The binder, an antibody Fv, covers a surface of the probable Fe(2+)-trafficking protein of Pseudomonas syringae pv. syringae made up of a proline-containing loop, parts of two helices and a short methionine-bearing loop.

Target sequence: MTRTVMCRKYKEELPGLERAPYPGAKGEDIFNHVSQKAWADWQKHQTLLINERRLNMMNAEDRKFLQTEMDKFLSGEEYAQAEGYVPPEK

Starting design: VH: EVQLVQSGAEVKKPGASVKVSCKASGYTFIYSTIHWVRQAPGQGLEWIGGIDLFFEDPFYRRKFQGRVTMTADTSTSTVYMELSSLRSEDTAVYYCARSLPPPRGLDYWGQGTLVTVSS VL: DVQVTQSPSSLSASVGDRVTITCRSSESISSNGYKTYISWYLHKPGKAPQLLIYETPNRYSGVPDRFSGSGSGTDFTLTISSLQPEDFATYYCQQEYGSYYTFGQGTKVEIK

Structure prediction before any mutation:
Amino acid sequence: MTRTVMCRKYKEELPGLERAPYPGAKGEDIFNHVSQKAWADWQKHQTLLINERRLNMMNAEDRKFLQTEMDKFLSGEEYAQAEGYVPPEK
Amino acid sequence: EVQLVQSGAEVKKPGASVKVSCKASGYTFIYSTIHWVRQAPGQGLEWIGGIDLFFEDPFYRRKFQGRVTMTADTSTSTVYMELSSLRSEDTAVYYCARSLPPPRGLDYWGQGTLVTVSS
Amino acid sequence: DVQVTQSPSSLSASVGDRVTITCRSSESISSNGYKTYISWYLHKPGKAPQLLIYETPNRYSGVPDRFSGSGSGTDFTLTISSLQPEDFATYYCQQEYGSYYTFGQGTKVEIK
């Protein structure tokens, strides 16, 4: 009965999360497109980013930085760019 | 100690708007979701919507879509709910309530704000 | 919208009685895999609701073990094993389904 999702990061059908990690549109996107494995890998990476960058989660710029990094990490964008990834222009 | 403190009672006329505040303290505000629940006289509890504070991402019951706006000010740890185009049936006590990820029910509630809509 | 129906609407009981309240969801799992999660609240006039049970069987911190939750699929139950004077109140189940919450209509537990 374990639900699976086509994982956006790893590009394969993998066990999905039992529950969305956030409410709303962000959580729904993760629930439908991010595997348990990818989410666990993000949680580890998030911890490293917070510690190495000494992020203050009450600081809006630090939250936006982490949110941007989450989107990059969980999207197929970084995986799709593995052979020569270049950050999106903006 | 976790607390949610709401703004005071409001009396409004039909067609007006009301904005109720909910100030949180005693925990890390941005790791929570604040929900709004109301109770009309003689009625049960009715969920209106919520706002995730990490993303500042509101989500509303379809019934209220288009009439409700939820916002946050993270610098003051305060959430606001604005309900527009008020009708007499919007007379109710409005509560804010907290959930934490993963959602584990609404564990702390504000004291309630009476909003009365009368002509 | 997923709906939740609570029964009975009211009941009369004495201190020491075993009380059972039921909550029924219109769906157990959405087409995309969202499950129904049930919480239970106690509500007294003039006070904010109090969380008793979350995610079906889990008692919230500080809630006496006379309160228990059970159920699966679409059918859920709150049981009070031995009613105490402070337990006379209105009880609400609350369904979580995706991001959206729905309350049952309430069950008023009155002194017989």
């Amino acid at each position: 009965m374990t639900r699976t999702v086509m994982c956006r990061k790893y590009k394969e059908e993998l066990p999905g999360l039992e529950r969305a990690p956030y409410p709303g549109a962000k959580g729904e996107d993760i629930f439908n497109h991010v595997s348990q494995k990818a989410w666990a890998d993000w949680q580890k990476h998030q911890t490293l980013l917070i510690n190495e960058r000494r992020l203050n989660m009450m600081n809006a710029e630090d939250r936006k930085f982490l949110q941007t990094e989450m989107d990059k990490f969980l999207s197929g964008e970084e995986y799709a760019q593995a052979e020569g990834y270049v950050p999106p222009e903006k | 100690e976790v607390q949610l403190v709401q703004s005071g009672a409001e009396v409004k006329k039909p067609g007006a708007s009301v904005k109720v505040s909910c100030k949180a303290s005693g925990y890390t505000f941005i790791y929570s979701t604040i929900h709004w629940v109301r109770q009309a006289p003689g009625q049960g509890l009715e969920w209106i919507g919520g706002i995730d504070l990490f993303f500042e991402d509101p989500f509303y019951r379809r019934k209220f879509q288009g009439r409700v706006t939820m916002t946050a000010d993270t610098s003051t740890s305060t959430v606001y709910m604005e309900l527009s185009s008020l009708r007499s049936e919007d007379t109710a006590v409005y509560y804010c309530a907290r959930s934490l990820p993963p959602p584990r029910g609404l564990d702390y509630w504000g004291q309630g704000t009476l909003v009365t809509v009368s002509s | 919208d997923v709906q939740v129906t609570q029964s009975p609407s009211s009941l009369s009981a004495s201190v020491g009685d075993r009380v059972t309240i039921t909550c029924r969801s219109s769906e157990s799992i959405s087409s995309n895999g969202y499950k129904t999660y049930i919480s239970w609240y106690l509500h007294k006039p003039g006070k904010a609701p109090q969380l008793l049970i979350y995610e079906t069987p889990n008692r919230y911190s500080g809630v006496p073990d006379r309160f228990s939750g059970s159920g699966s699929g679409t059918d859920f139950t709150l049981t009070i094993s031995s009613l105490q004077p402070e337990d006379f109140a209105t009880y609400y189940c609350q369904q979580e389904y995706g991001s959206y919450y729905t309350f049952g209509q309430g069950t008023k537990v009155e002194i017989k």

All structures and effects on binding described here are computed predictions, not laboratory measurements. HC and LC denote the binder's heavy and light chains, each numbered sequentially.

## Trial 1: Four LC positions

LC N32S/Y34T/Y37E/S99A looks, in prediction, like a large step backward. The original residues touch target Asn32, Phe31, Arg19 and Pro23–Gly24, respectively. The variant cannot be placed reliably on the target, so the loss cannot be traced to any one contact.

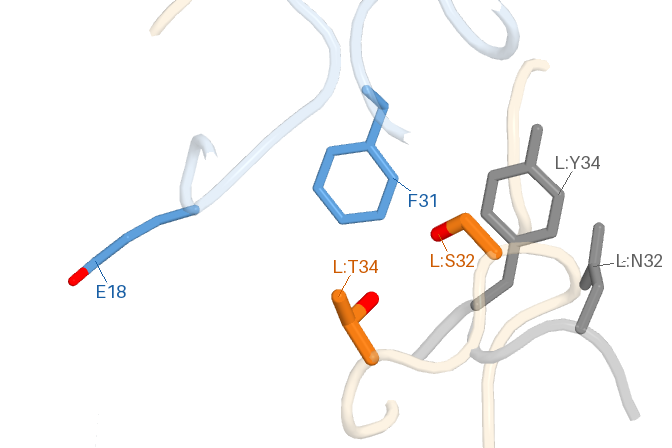
LC N32S/Y34T near target Glu18 and Phe31, with the old binder overlaid on the new pose (old side chains gray, new orange, target blue). Dashes in these pictures mark polar contacts in a single prediction; a bond that most other predictions lack is treated as absent in the text.

## Trial 2: The CDR-H2 phenylalanines

For HC F54L/F55W, predicted affinity declines from the starting design. HC Trp55 retains the phenylalanine's partners, target Tyr22, Lys26, Gln67 and Met70. HC Leu54 keeps a backbone hydrogen bond to target Gln67, but trades packing against Met57, Arg63 and Gln67 for Tyr22. The salt bridge from LC Lys35 to target Glu18 also disappears.

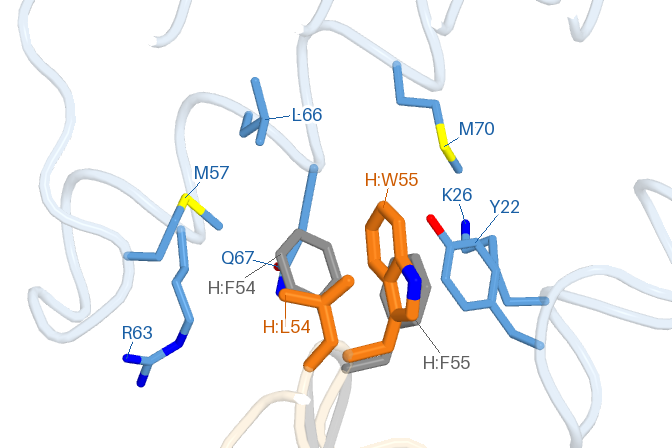
HC F54L/F55W among target Tyr22, Met57, Arg63, Gln67 and Met70.

## Trial 3: HC position 54

As far as modelled binding goes, HC F54L alone is detrimental. Leucine reaches target Tyr22 and Arg63 but no longer lies against Met57 or Gln67, while HC Glu56 and Thr74 lose their hold on Arg63. The broad phenyl ring may help position that arginine for its polar partners.

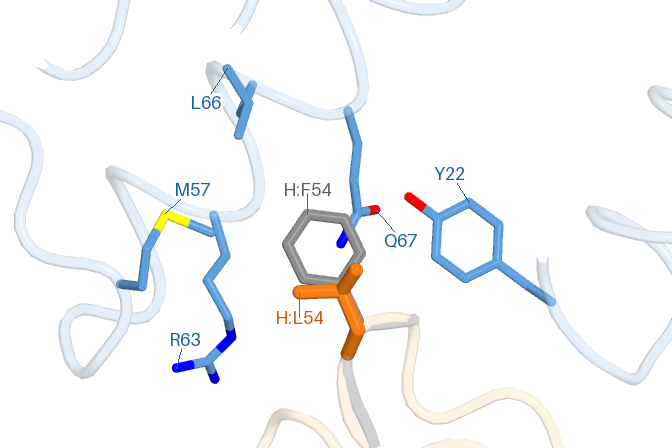
HC F54L beside target Tyr22, Met57, Arg63 and Gln67.

## Trial 4: The CDR-H2 aspartates

In models of the complex, HC D52E/D57E binds more favorably than the starting design and becomes the current lead. HC Glu52 adds target Tyr22 to its Pro23 contact. HC Glu57 rests against target Gly24 and Ala25 and hydrogen-bonds to the backbone of Lys26 as well as Ala25. An extra methylene plausibly improves reach toward this helix start, where backbone amides welcome a carboxylate, although neither substitution can be credited alone.

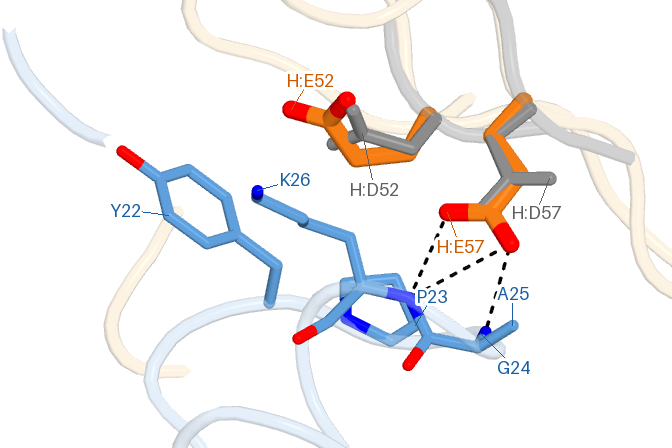
HC D52E/D57E along target Tyr22 through Lys26.

## Trial 5: LC position 34

The LC Y34A mutant looks like an even trade in prediction, and the lead stands. Alanine still touches target Phe31, suggesting that the tyrosine ring adds little.

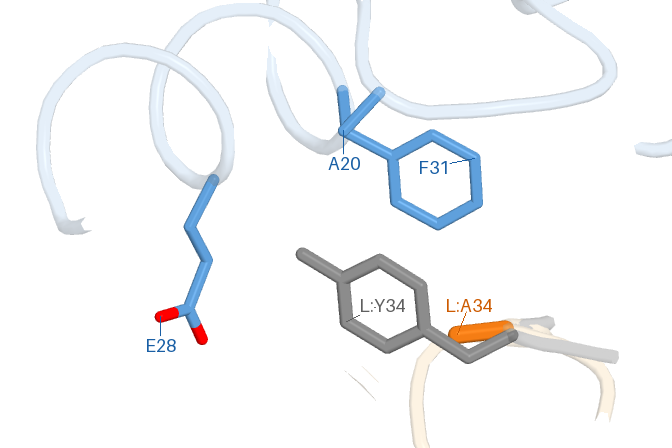
LC Y34A near target Ala20, Glu28 and Phe31.

## Trial 6: HC position 59

For HC F59H, computed affinity shows no real departure from the current lead. Histidine keeps the contact with target Pro23 and loses Gly24, so a smaller, more polar ring appears sufficient.

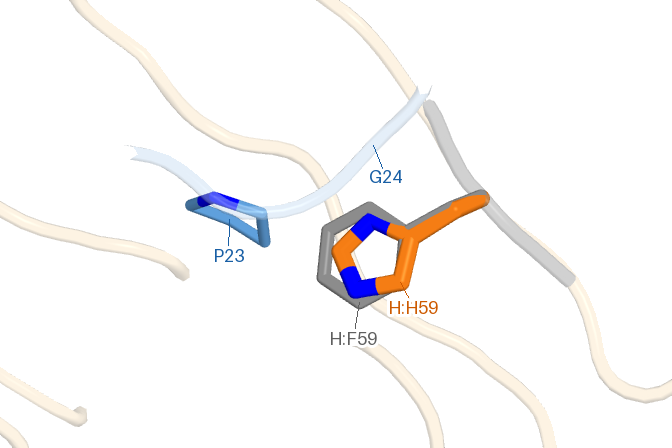
HC F59H beside target Pro23 and Gly24.

## Trial 7: CDR-H2 with CDR-L1

For predicted binding, HC E52Y/F54L/F55W with LC N32G is neutral. HC Tyr52 still covers target Tyr22 and Pro23, HC Leu54 retains only Arg63, and LC Gly32 forfeits hydrogen bonds to target Arg3 and Asn32. New hydrogen bonds from HC Trp55, LC Tyr37 and LC Ser99 to target Tyr22, Arg19 and Glu28, respectively, may offset the leucine's cost.

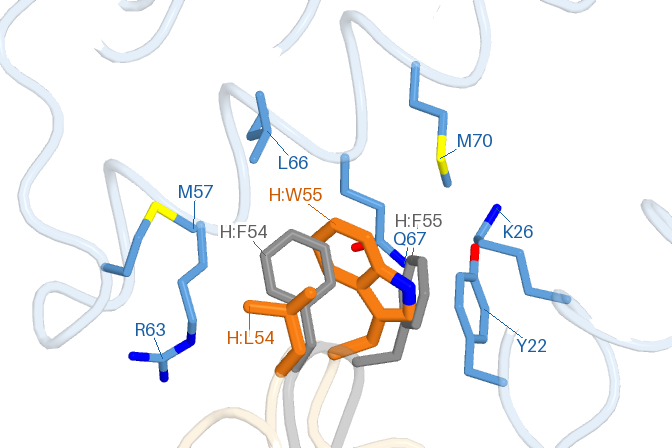
HC F54L/F55W with target Tyr22, Arg63, Leu66, Gln67 and Met70.

## Trial 8: HC position 57

The modelled HC E57H variant binds about as favorably as the current lead. Histidine leans on target Ala25 but makes neither of glutamate's hydrogen bonds to the backbone, which cautions against attributing the earlier gain to those bonds alone.

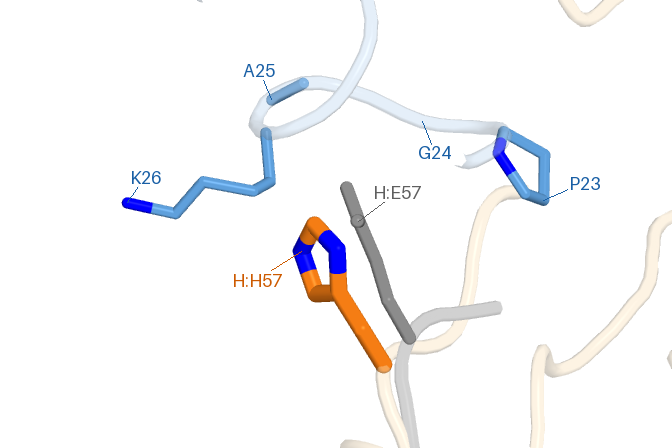
HC E57H facing target Pro23 through Lys26.

## Trial 9: All three HC loops

HC Y31G/T33A/E57D/L106F appears to leave predicted binding where it was. HC Gly31 gives up target Met57, while HC Asp57 keeps both backbone hydrogen bonds without glutamate's packing. HC positions 33 and 106 have little or no target contact before or after. The set is not carried forward.

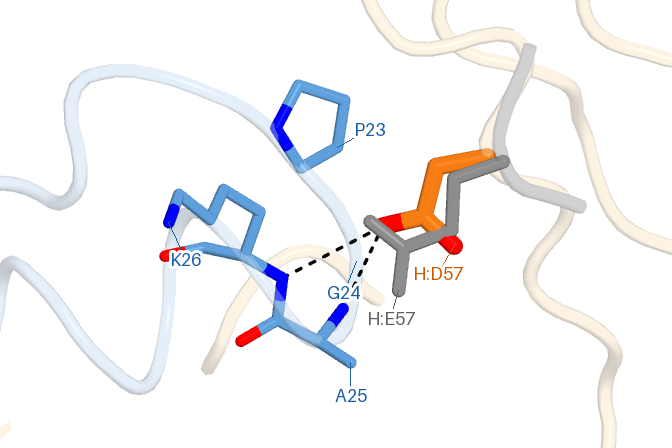
HC E57D beside target Gly24, Ala25 and Lys26.

## Trial 10: HC position 31

With HC Y31G alone, predicted affinity improves slightly, and this variant becomes the current lead. The tyrosine's contact with target Met57 vanishes, as does that of HC Ile30 with target Met58. These losses do not explain the gain.

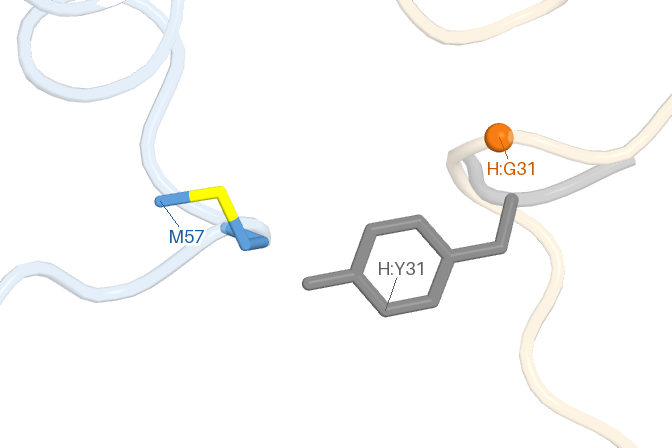
HC Y31G next to target Met57.

## Trial 11: CDR-H1 with CDR-L1

In terms of expected binding, HC I30V with LC Y34A is neutral and is not retained. HC Val30 adds target Met58 to Met57 and Arg63, and LC Ala34 still meets target Phe31. Loss of the salt bridge between LC Lys35 and target Glu18 may cancel any benefit.

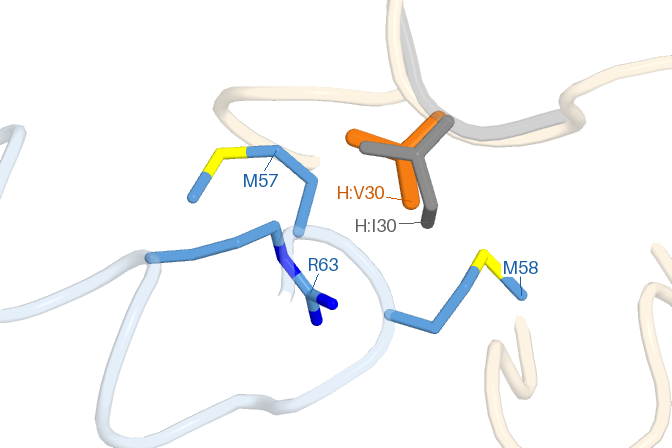
HC I30V near target Met57, Met58 and Arg63.

## Trial 12: Four loops across both chains

In the computed complex, HC I30V/P101R with LC T36V/Y97L binds slightly more favorably and becomes the current lead. HC Val30 again gains target Met58, as does HC Phe29. HC Arg101 lies against target Tyr22, whereas proline had no persistent contact. Neither LC position engages the target steadily, before or after. The added HC packing is a plausible cause, but no substitution is isolated.

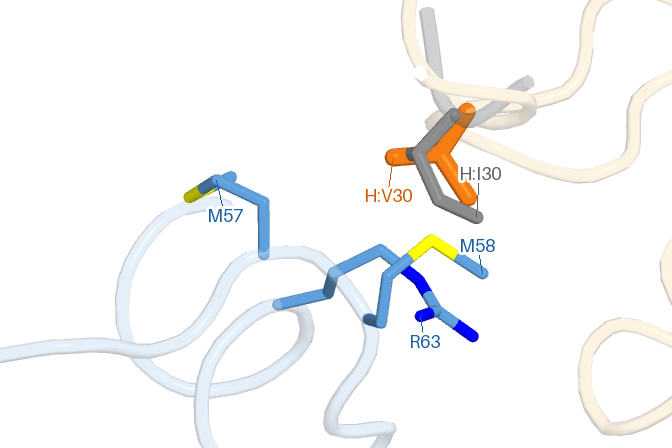
HC I30V with target Met57, Met58 and Arg63.

## Trial 13: CDR-L3

LC E96D/S99H looks like a setback for predicted binding. LC Asp96 preserves the salt bridge to target Arg19 and adds a backbone hydrogen bond. LC His99 still touches target Pro23 but loses serine's bond to the Gly24 backbone. A small hydroxyl may suit this turn better, though either substitution could be responsible.

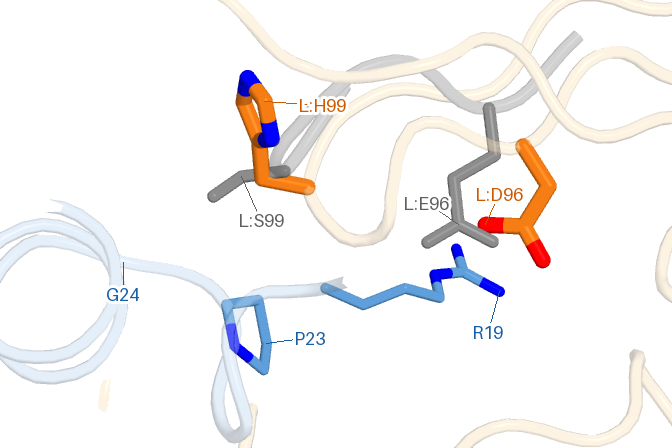
LC E96D/S99H near target Arg19, Pro23 and Gly24.

## Trial 14: CDR-H2, CDR-H3 and CDR-L1

For HC E57N/R101L with LC Y34I/Y37R, predicted affinity falls far below the current lead. HC Leu101 and LC Ile34 keep their predecessors' partners, but HC Asn57 merely grazes target Lys26. LC Arg37 puts a positive charge beside target Arg19, which loses its salt bridge with LC Glu96. Repulsion probably contributes.

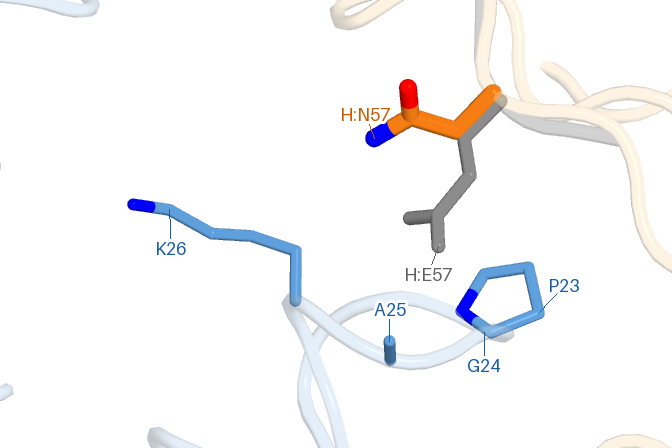
HC E57N opposite target Pro23 through Lys26.

## Trial 15: Other residues in the same loops

As far as computed binding goes, HC E57I/P103Y with LC Y34F/Y37D is strongly detrimental. HC Tyr103 stays on target Arg19, LC Phe34 spreads onto target Ala20 and Glu28, and LC Asp37 forms a salt bridge with Arg19 in place of tyrosine's packing. HC Ile57 loses glutamate's hydrogen bonds. Since histidine lost those harmlessly, removal of LC Tyr37 is a reasonable suspect, even with a complementary charge replacing it.

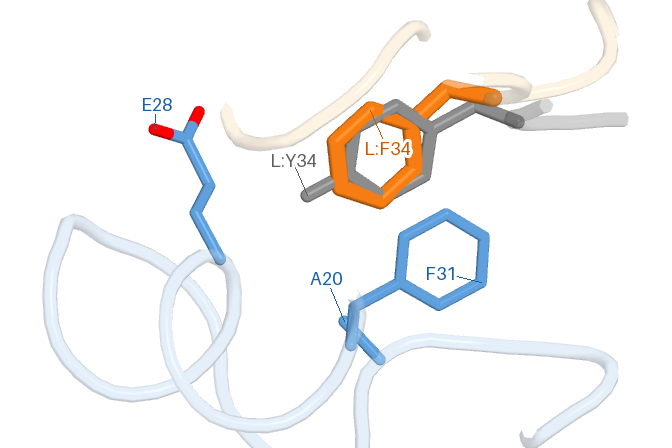
LC Y34F among target Ala20, Glu28 and Phe31.

## Trial 16: HC position 55

In the modelled complex, HC F55W binds about as favorably as the current lead, which is kept. The larger ring meets the same target Tyr22, Lys26, Gln67 and Met70. HC Glu56 and Thr74 lose their polar links to target Arg63 without evident cost, so that loss alone probably does not explain the F54L result.

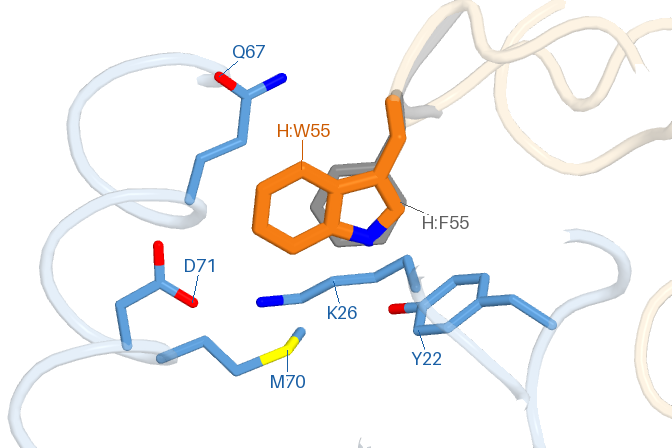
HC F55W among target Tyr22, Lys26, Gln67, Met70 and Asp71.

## What the predictions favor

The best design is that of trial 12, carrying HC I30V/Y31G/D52E/D57E/P101R and LC T36V/Y97L. It is predicted to bind far better than the start, through a confidently modelled interface.

Final design: VH: EVQLVQSGAEVKKPGASVKVSCKASGYTFVGSTIHWVRQAPGQGLEWIGGIELFFEEPFYRRKFQGRVTMTADTSTSTVYMELSSLRSEDTAVYYCARSLRPPRGLDYWGQGTLVTVSS VL: DVQVTQSPSSLSASVGDRVTITCRSSESISSNGYKVYISWYLHKPGKAPQLLIYETPNRYSGVPDRFSGSGSGTDFTLTISSLQPEDFATYYCQQELGSYYTFGQGTKVEIK

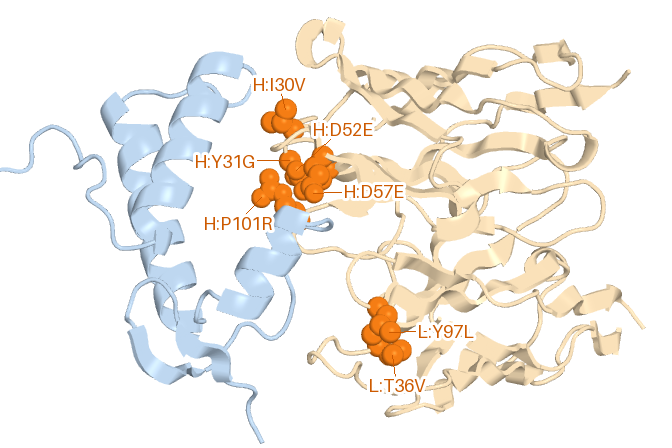
The final complex, with the target pale blue, the binder pale orange and the substituted side chains as orange spheres.

Against target Tyr22 and the helix spanning Arg63 to Met70, the predictions favor aromatic residues: phenylalanine at HC 54, and phenylalanine or tryptophan at HC 55. A branched hydrophobic residue at HC 30 covers the nearby methionines, while glycine is slightly preferred to tyrosine at HC 31. Along target Tyr22 to Lys26, paired glutamates at HC 52 and 57 outperform paired aspartates, with HC Arg101 and LC Ser99 supplying further contacts. HC 57 and 59 each tolerate histidine, and LC 34 needs no ring.

Around target Arg19, the favored arrangement is LC Tyr37 flanked by the acidic LC Glu55 and Glu96. Every variant replacing that tyrosine with a charged residue is predicted to bind far worse, although each carries other substitutions. The models therefore argue against charge at LC 37, against leucine at HC 54 without compensating changes, and against the LC E96D/S99H pair.